Side-chain changes in a minibinder against an excisionase-family DNA-binding protein

The target is a DNA-binding domain-containing protein of the excisionase family from Micrococcaceae, and the sequence used may represent one domain of it. The site is a mostly helical surface where hydrophobic side chains lie among polar and charged ones, with adjoining loops.

Target sequence: MNIDDTFQPERVFTTTQLAEALQISNNQVTTLAQRDNWPHMKVGNRLRFTETHVKEIYELLKAPETRPTEPRRKVGSRSRQSRATY

Starting binder sequence: SSAEVVAVLALLLEMVRRAIRRFRRRIAAAGGEDEPPNPGGEEGGLSNRELLREFERNERQIERQLAAARA

A model of the two together, with the target as the first chain:
Amino acid sequence: MNIDDTFQPERVFTTTQLAEALQISNNQVTTLAQRDNWPHMKVGNRLRFTETHVKEIYELLKAPETRPTEPRRKVGSRSRQSRATY
Amino acid sequence: SSAEVVAVLALLLEMVRRAIRRFRRRIAAAGGEDEPPNPGGEEGGLSNRELLREFERNERQIERQLAAARA
């Protein structure tokens, strides 16, 4: 049994490859990964993104903006049921 | 196919527009103060104003690509 037979690592993307996929610059990727806590791994000093990380980044980008800067609305936001029907 | 390219470009455009709104809000909440380019990470990080400017450029580029893909 070879070392890699039962463990096949996902494809790993560089910052350049992720930047191309998102149509943004390399510097945007590196800055956002640090500031917006995009999932990543590091190989030495370099950021790398697995396929799973890329999927999670897409989900973060698709999610509605729910940052805590403005968490309160007219009605309390702790309930996740129908908010408009109070 | 070209329909798939259009769908991907439209998704990217929406994501960039959300980023623009996010960074405009961050700058406004900080009273216009800019965050340092690399606050504790790798060299070559961008400030909030630089990020916003680059996202605005990205938006225009994607809009052109989308228009070309639909032509």

The 71-residue binder meets the target with two helices and the loop between them. All structures and outcomes here are computed rather than measured, so each statement about binding is a prediction from a modeled interface. Each candidate is made from, and compared with, the baseline, meaning the best design so far. Changes are always in the binder.

1. The first candidate carries Glu42→Thr and Leu46→Phe, both in the loop. Glu42 only grazes the target, whereas Leu46 rests against target Asn27, Gln28 and Thr31 and hydrogen-bonds through its backbone to Thr31 and Arg35. Predicted affinity is lower, and the starting design remains the baseline. No reliable binding pose emerges. The ring may be too bulky for the leucine's place, although the two changes are not separated.

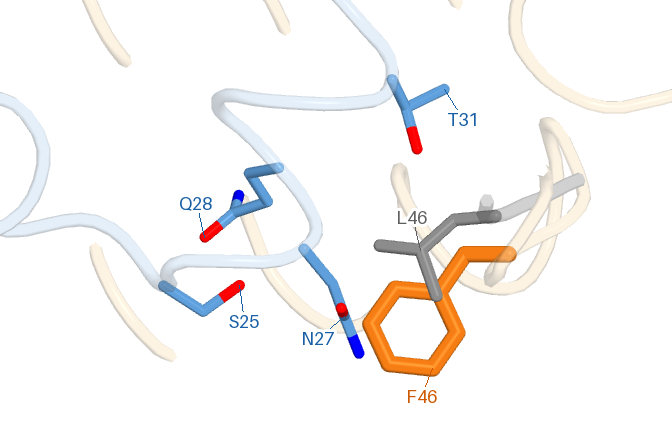
Leu46→Phe in superposition, with the old side chain gray, the new one orange, and target Ser25, Asn27, Gln28 and Thr31 blue. Here and below, any dashes link polar atoms that lie close in one sampled model; only those that persist from model to model count as bonds in the text.

2. Pro37→Arg and Leu46→Met in the loop accompany Phe55→His in helix 2. Pro37 has no consistent partner, Leu46 sits as above, and Phe55 lies against target Leu32. The candidate has much lower predicted affinity and is dropped. Its placement on the target is uncertain. A more flexible residue at 46 and a more polar ring at 55 could each loosen the packing.

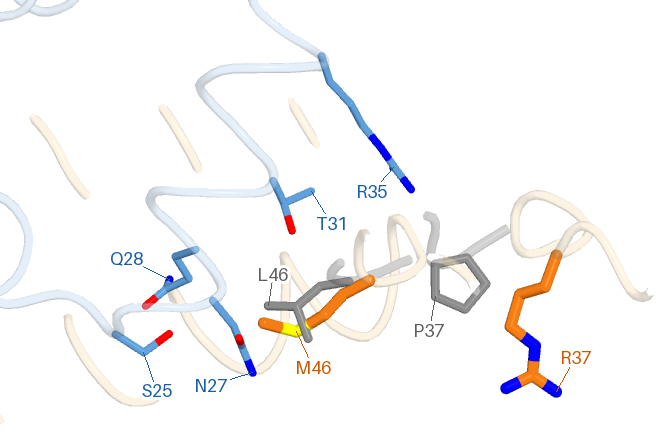
Leu46→Met and Pro37→Arg in superposition, with target Ser25, Asn27, Gln28, Thr31 and Arg35.

3. Arg18→Leu in helix 1 is paired with Gln61→Arg in helix 2. Arg18 hydrogen-bonds to the backbone of target Lys62 and Ala63, while Gln61 makes no lasting contact. Predicted affinity is higher, and both changes enter the baseline. Leu18 lies against target Leu61 and Lys62, Arg61 brushes target Gln23, and binder Arg22 gains hydrogen bonds to the backbone of target Leu60 and Ala63. The new packing and bonds may outweigh those lost, but neither change can be credited alone.

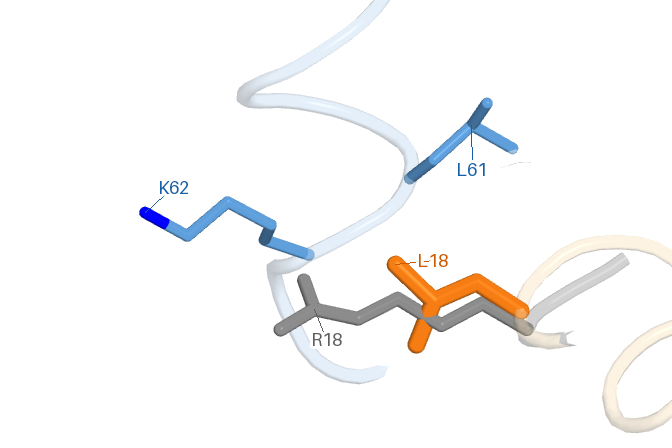
Arg18→Leu in superposition, beside target Leu61 and Lys62.

4. This candidate combines Leu11→Ile in helix 1, Gly45→Asn in the loop and Phe55→Leu. In the baseline, Leu11 meets target Tyr58, Gly45 skims target Thr31, and Phe55 covers target Ile24 and Leu32. Predicted affinity is lower, so none is kept. The pose shifts, with Ile11 still on Tyr58, Asn45 grazing target Asn27 and Thr31, and Leu55 scarcely reaching target Gln28 and Leu32. Binder Arg22 trades contacts with target Ala63 and Glu65 for a salt bridge to Asp36. Altered hydrophobic fit at 11 or 55 is a possible cause.

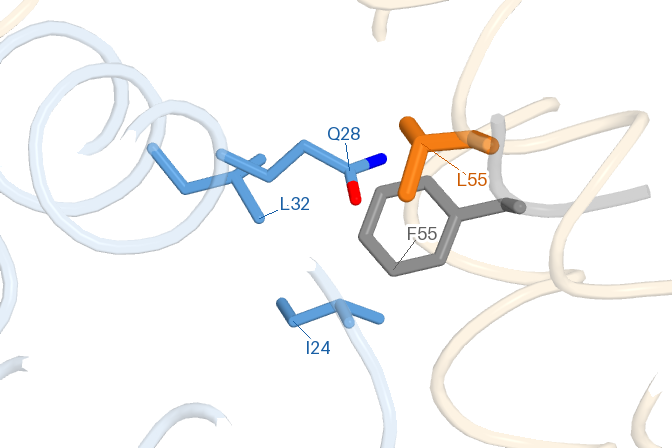
Phe55→Leu with target Ile24, Gln28 and Leu32.

5. The loop changes Gly40→Glu and Leu46→Tyr replace a glycine with no regular target contact and the leucine seated on target Asn27, Gln28 and Thr31. The result is much lower predicted affinity, and the baseline stands. The complex cannot be modeled with confidence. An aromatic ring again seems a poor fit at 46, though losing a flexible glycine may also matter.

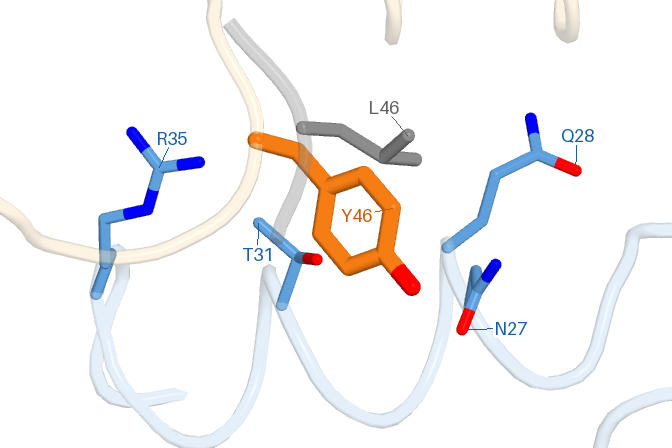
Leu46→Tyr in superposition, with target Asn27, Gln28, Thr31 and Arg35.

6. The single change Phe23→Asp removes a helix 1 ring that touches target Leu32. Predicted affinity is lower, and Phe23 stays. Asp23 forms a salt bridge with target Arg35, but the binder shifts, losing the bonds from its Arg22, Arg26 and Leu46 backbone to target Ala63, Glu65 and Arg35, respectively. The new ion pair apparently fails to repay these losses and the cost of a charge near a hydrophobic patch.

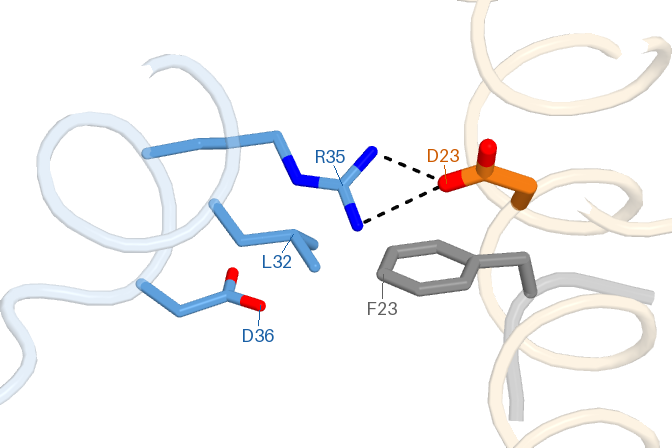
Phe23→Asp with target Leu32, Arg35 and Asp36.

7. Leu12→Val and Leu51→Val shorten one side chain on each helix. Leu12 contacts target Leu22 and Gln23, and Leu51 spans target Gln28, Thr31 and Leu32. Predicted affinity is much lower, and the pair is discarded. Val12 retains only Leu22, Val51 exchanges its packing for a backbone hydrogen bond to Gln28, and binder Asn58 loses its bond to that glutamine. Valine's shorter reach at 51 and its weak preference for helices are plausible causes.

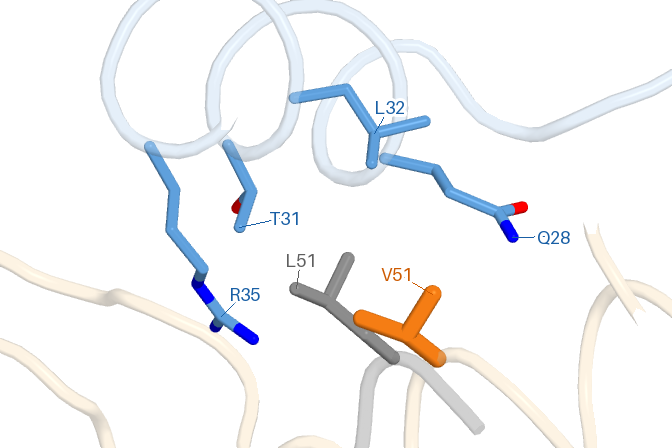
Leu51→Val with target Gln28, Thr31, Leu32 and Arg35.

8. Leu12→Ala and Gly45→Asn come with the reversion Leu18→Arg. Beforehand, Leu12 lies on target Leu22 and Gln23, Leu18 on target Leu61 and Lys62, and Gly45 just reaches target Thr31. With higher predicted affinity, this candidate becomes the baseline. Ala12 keeps the Gln23 contact, Arg18 leans on Lys62 and bonds to its backbone, and Asn45 lightly touches target Asn27 and Thr31. Binder Arg61 gains a hydrogen bond to Gln23, while binder Asn58 loses one to that residue's backbone. This rearrangement may help, but the three contributions are unresolved.

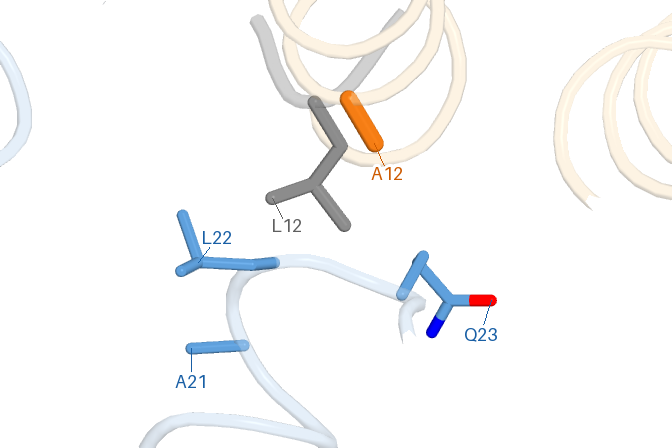
Leu12→Ala with target Ala21, Leu22 and Gln23.

9. Arg18→Val and Glu54→Gly replace the arginine bonded to target Lys62 and a helix 2 glutamate lying against target Gln28. Predicted affinity is lower, leaving the baseline in place. Val18 touches target Leu61, and Gly54 hardly meets Gln28. The lost hydrogen bond, the reduced packing and glycine's tendency to destabilize helices could all contribute.

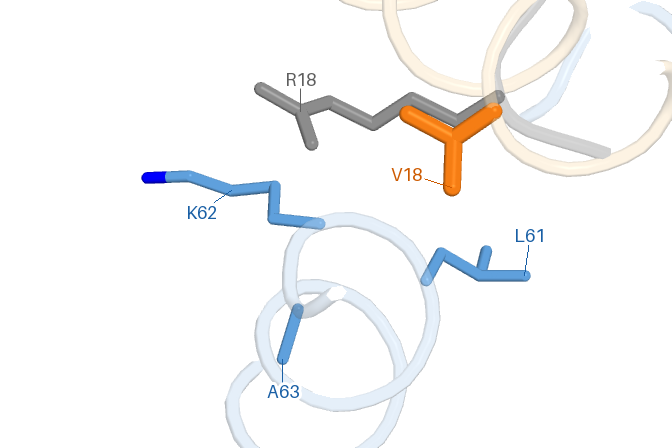
Arg18→Val with target Leu61, Lys62 and Ala63.

10. Leu46→Val alone alters the loop residue that covers target Asn27, Gln28 and Thr31 and bonds through its backbone to Arg35. Predicted affinity is much lower, and leucine is retained. No dependable pose is obtained. This isolates position 46 as sensitive and, together with the Phe, Met and Tyr candidates, suggests that the site needs leucine's particular length and branching as well as its hydrophobicity.

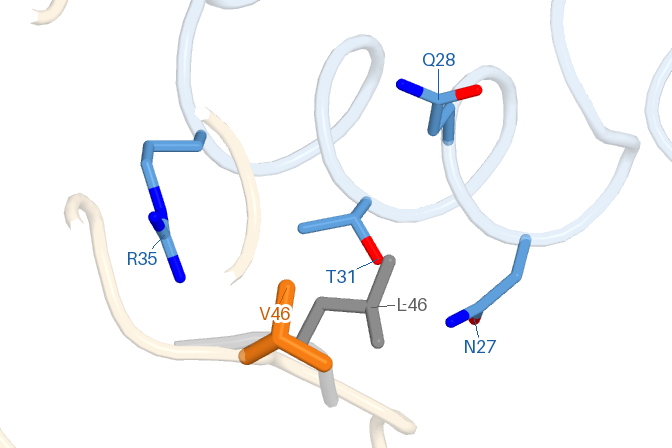
Leu46→Val with target Asn27, Gln28, Thr31 and Arg35.

11. The changes are Met15→Ile in helix 1, Phe55→Tyr and Arg61→Gln. Met15 nestles among target Tyr58, Leu61 and Lys62, Phe55 covers target Ile24 and Leu32, and Arg61 hydrogen-bonds to target Gln23. Predicted affinity is essentially unchanged, and the baseline is kept. Ile15 and Tyr55 preserve the same partners, which probably explains their tolerance. Gln61 disengages, and binder Arg22 and Arg26 lose polar links as binder Arg25 meets target Glu65. The contacts do not explain why those losses cost so little.

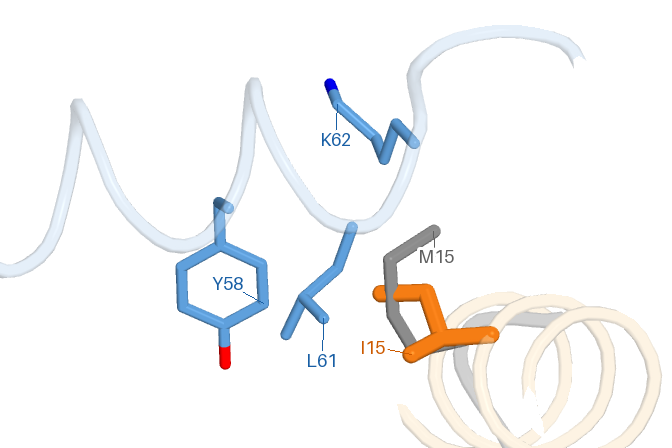
Met15→Ile with target Tyr58, Leu61 and Lys62.

12. Ala12→Trp and Arg61→Tyr put aromatic rings at two positions that contact target Gln23, the first by packing and the second by hydrogen bonds. The pair gives much lower predicted affinity and is not adopted. The binder finds no well-defined position on the target. Crowding around Gln23 is a reasonable inference, with either ring possibly responsible.

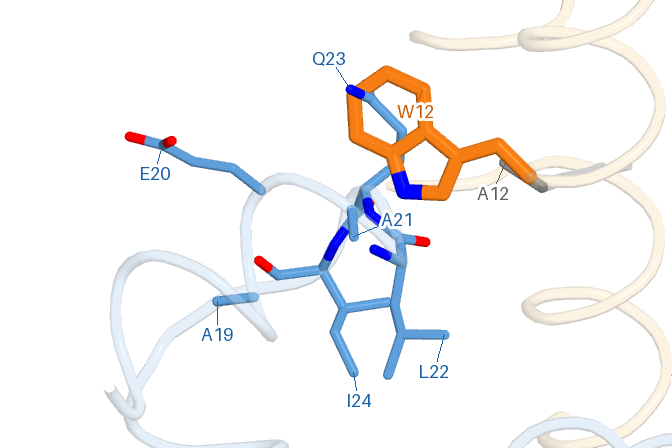
Ala12→Trp in superposition, beside the target segment from Ala19 to Ile24.

13. Arg22→Ile and Arg26→Lys in helix 1 are joined by Asn45→Ser. Arg22 bonds to the backbone of target Leu60 and Ala63 and touches Glu65, Arg26 forms salt bridges with target Asp36 and Glu65, and Asn45 grazes target Asn27 and Thr31. Predicted affinity is about the same, so the baseline holds. Ile22 rests on target Leu61, Lys26 keeps the Asp36 bridge but nears the like-charged target Arg35, and the Ser45 backbone bonds to Thr31. Binder Arg25 takes over the Glu65 bridge, so gains and losses appear to balance.

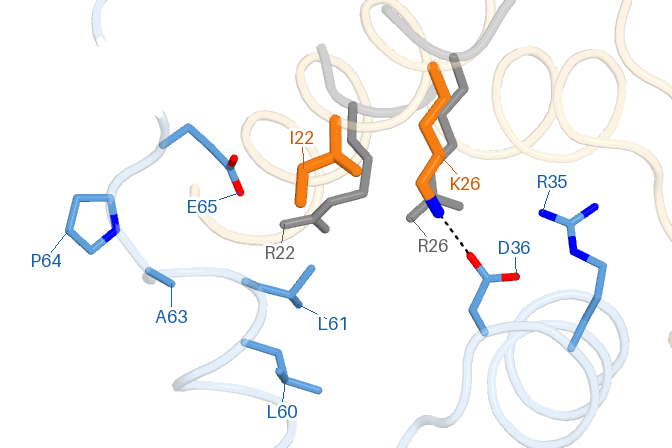
Arg22→Ile and Arg26→Lys with target residues including Arg35, Asp36, Leu60, Leu61, Ala63 and Glu65.

14. Ala12→Asn places an amide where alanine touches target Gln23. There is little difference in predicted affinity, and Ala12 is kept. Asn12 contacts target Leu22 and Gln23 and hydrogen-bonds to Gln23, Tyr58 and the Ala21 backbone. Binder Gln65 gains a bond to Gln23 as binder Arg61 loses one. The added bonds may only repay the cost of stripping water from the amide.

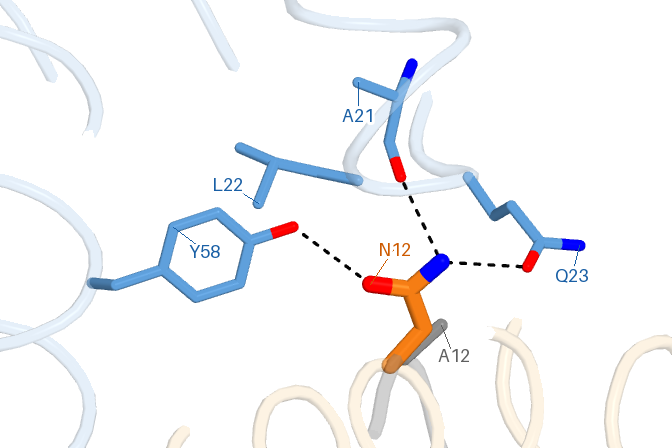
Ala12→Asn with target Ala21, Leu22, Gln23 and Tyr58.

15. Leu11→Thr and Phe55→Leu alter the leucine against target Tyr58 and the ring over target Ile24 and Leu32. Predicted affinity is much lower, and neither is carried forward. Thr11 has no stable contact, and Leu55 only skims target Ile24 and Gln28. Weakening hydrophobic contacts on both helices probably outweighs the new packing of binder Ala12 and Met15 on target Leu22 and of binder Arg18 on target Leu61.

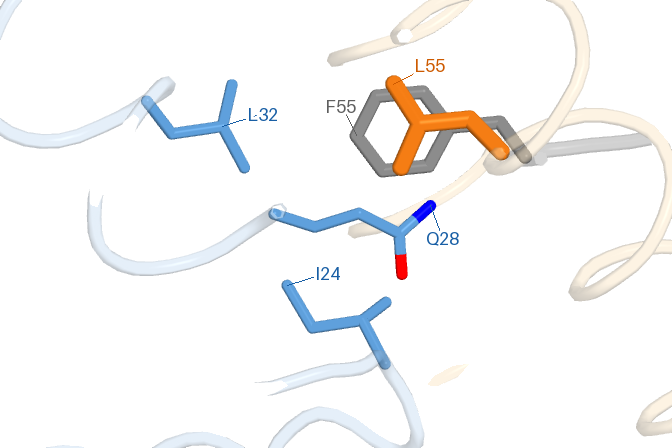
Phe55→Leu beside target Ile24, Gln28 and Leu32.

16. Here Phe55→Leu is combined with Arg18→Leu and Phe23→Thr. Both phenylalanines touch target Leu32, Phe55 also meets target Ile24, and Arg18 bonds to target Lys62. Predicted affinity is comparable to that of the baseline, which stays. Leu18 contacts target Leu61 and Lys62, Thr23 grazes Leu32, and Leu55 remains seated on it. Binder Glu14 gains a bond to target Tyr58, while binder Met15 and Arg22 lose some contacts. Leu55 is thus tolerable in this setting, which casts suspicion on the Leu11 changes in candidates 4 and 15, although compensation here is possible.

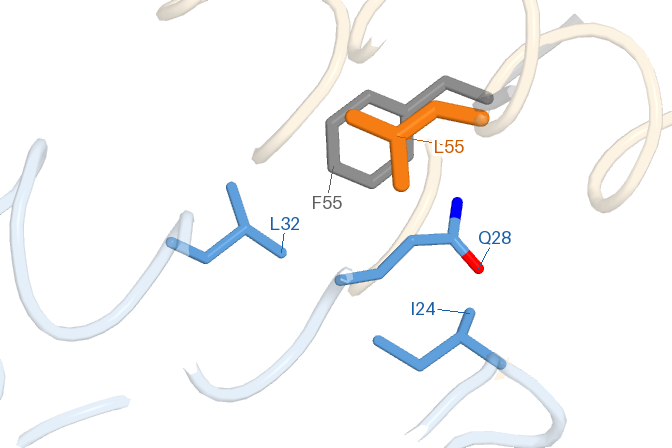
Phe55→Leu and the neighboring target residues Ile24, Gln28 and Leu32.

17. Val8→Lys changes a helix 1 residue with no persistent target contact. Predicted affinity is higher, and Lys8 joins the baseline. The lysine only brushes target Glu20, Ala21 and Gln23, so direct contacts explain little. Attraction to the acidic Glu20, or lysine's better fit to an exposed helical position, may account for the gain.

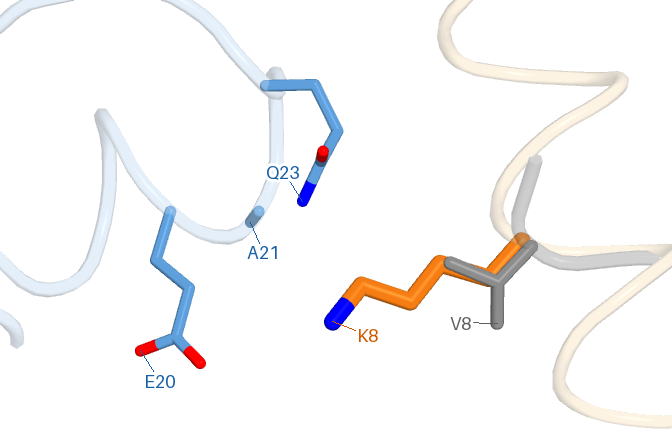
Val8→Lys with target Glu20, Ala21 and Gln23.

18. Ala19→Met lengthens another helix 1 residue that lacks a regular partner. Predicted affinity stays roughly level, and the change is not kept. Met19 reaches target Leu61, but the added packing may be offset by the cost of immobilizing a flexible side chain.

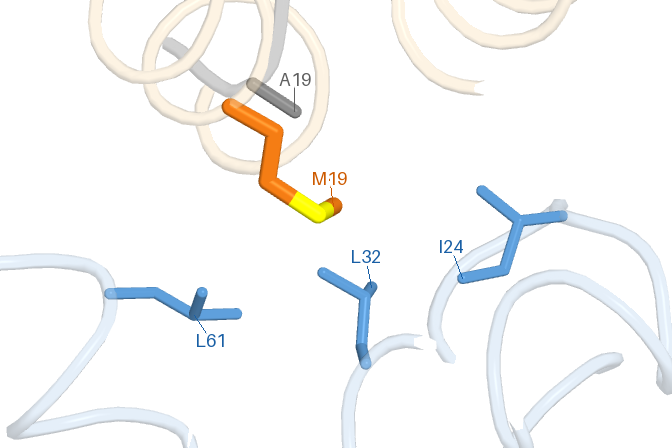
Ala19→Met with target Ile24, Leu32 and Leu61.

The best design is candidate 17, which differs from the start by Val8→Lys, Leu12→Ala, Gly45→Asn and Gln61→Arg. Its predicted affinity is much higher than that of the starting binder, and its interface is modeled with confidence.

Final binder sequence: SSAEVVAKLALALEMVRRAIRRFRRRIAAAGGEDEPPNPGGEEGNLSNRELLREFERNERRIERQLAAARA

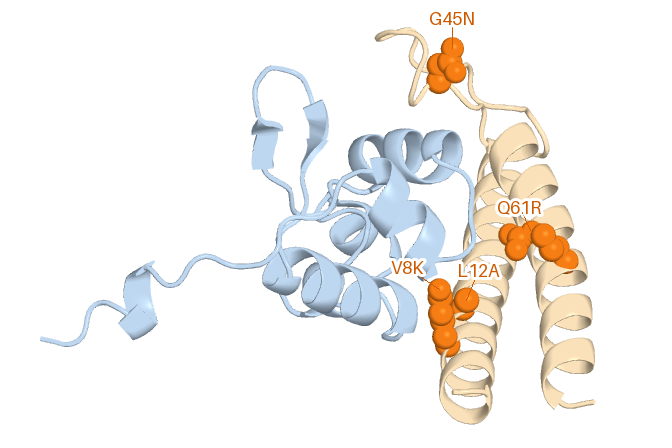
The whole final complex, with the target pale blue, the binder pale orange, and side chains that differ from the start as orange spheres.

The predictions favor a binder that keeps Leu46 against target Asn27, Gln28 and Thr31. Less directly, they favor Leu51 beside it, Leu11 on target Tyr58, a hydrophobic residue at 15 facing target Tyr58 and Leu61, and nonpolar cover for target Leu32 from positions 23 and 55. Around this core, the favored design has Lys8 near target Glu20, a compact residue at 12 and Arg61 beside target Gln23, arginines at 18 and 22 bonding to the target backbone, and a positive charge at 26 for target Asp36. Each of those arginines can be replaced in some combination at little predicted cost, and extra contacts at 12 or 19 bring no clear benefit. The predictions disfavor replacing Leu46 or placing aspartate at 23 and, on the evidence of combined changes, shortening Leu11 or Leu51, putting glycine at 54, or crowding target Gln23 with aromatic rings.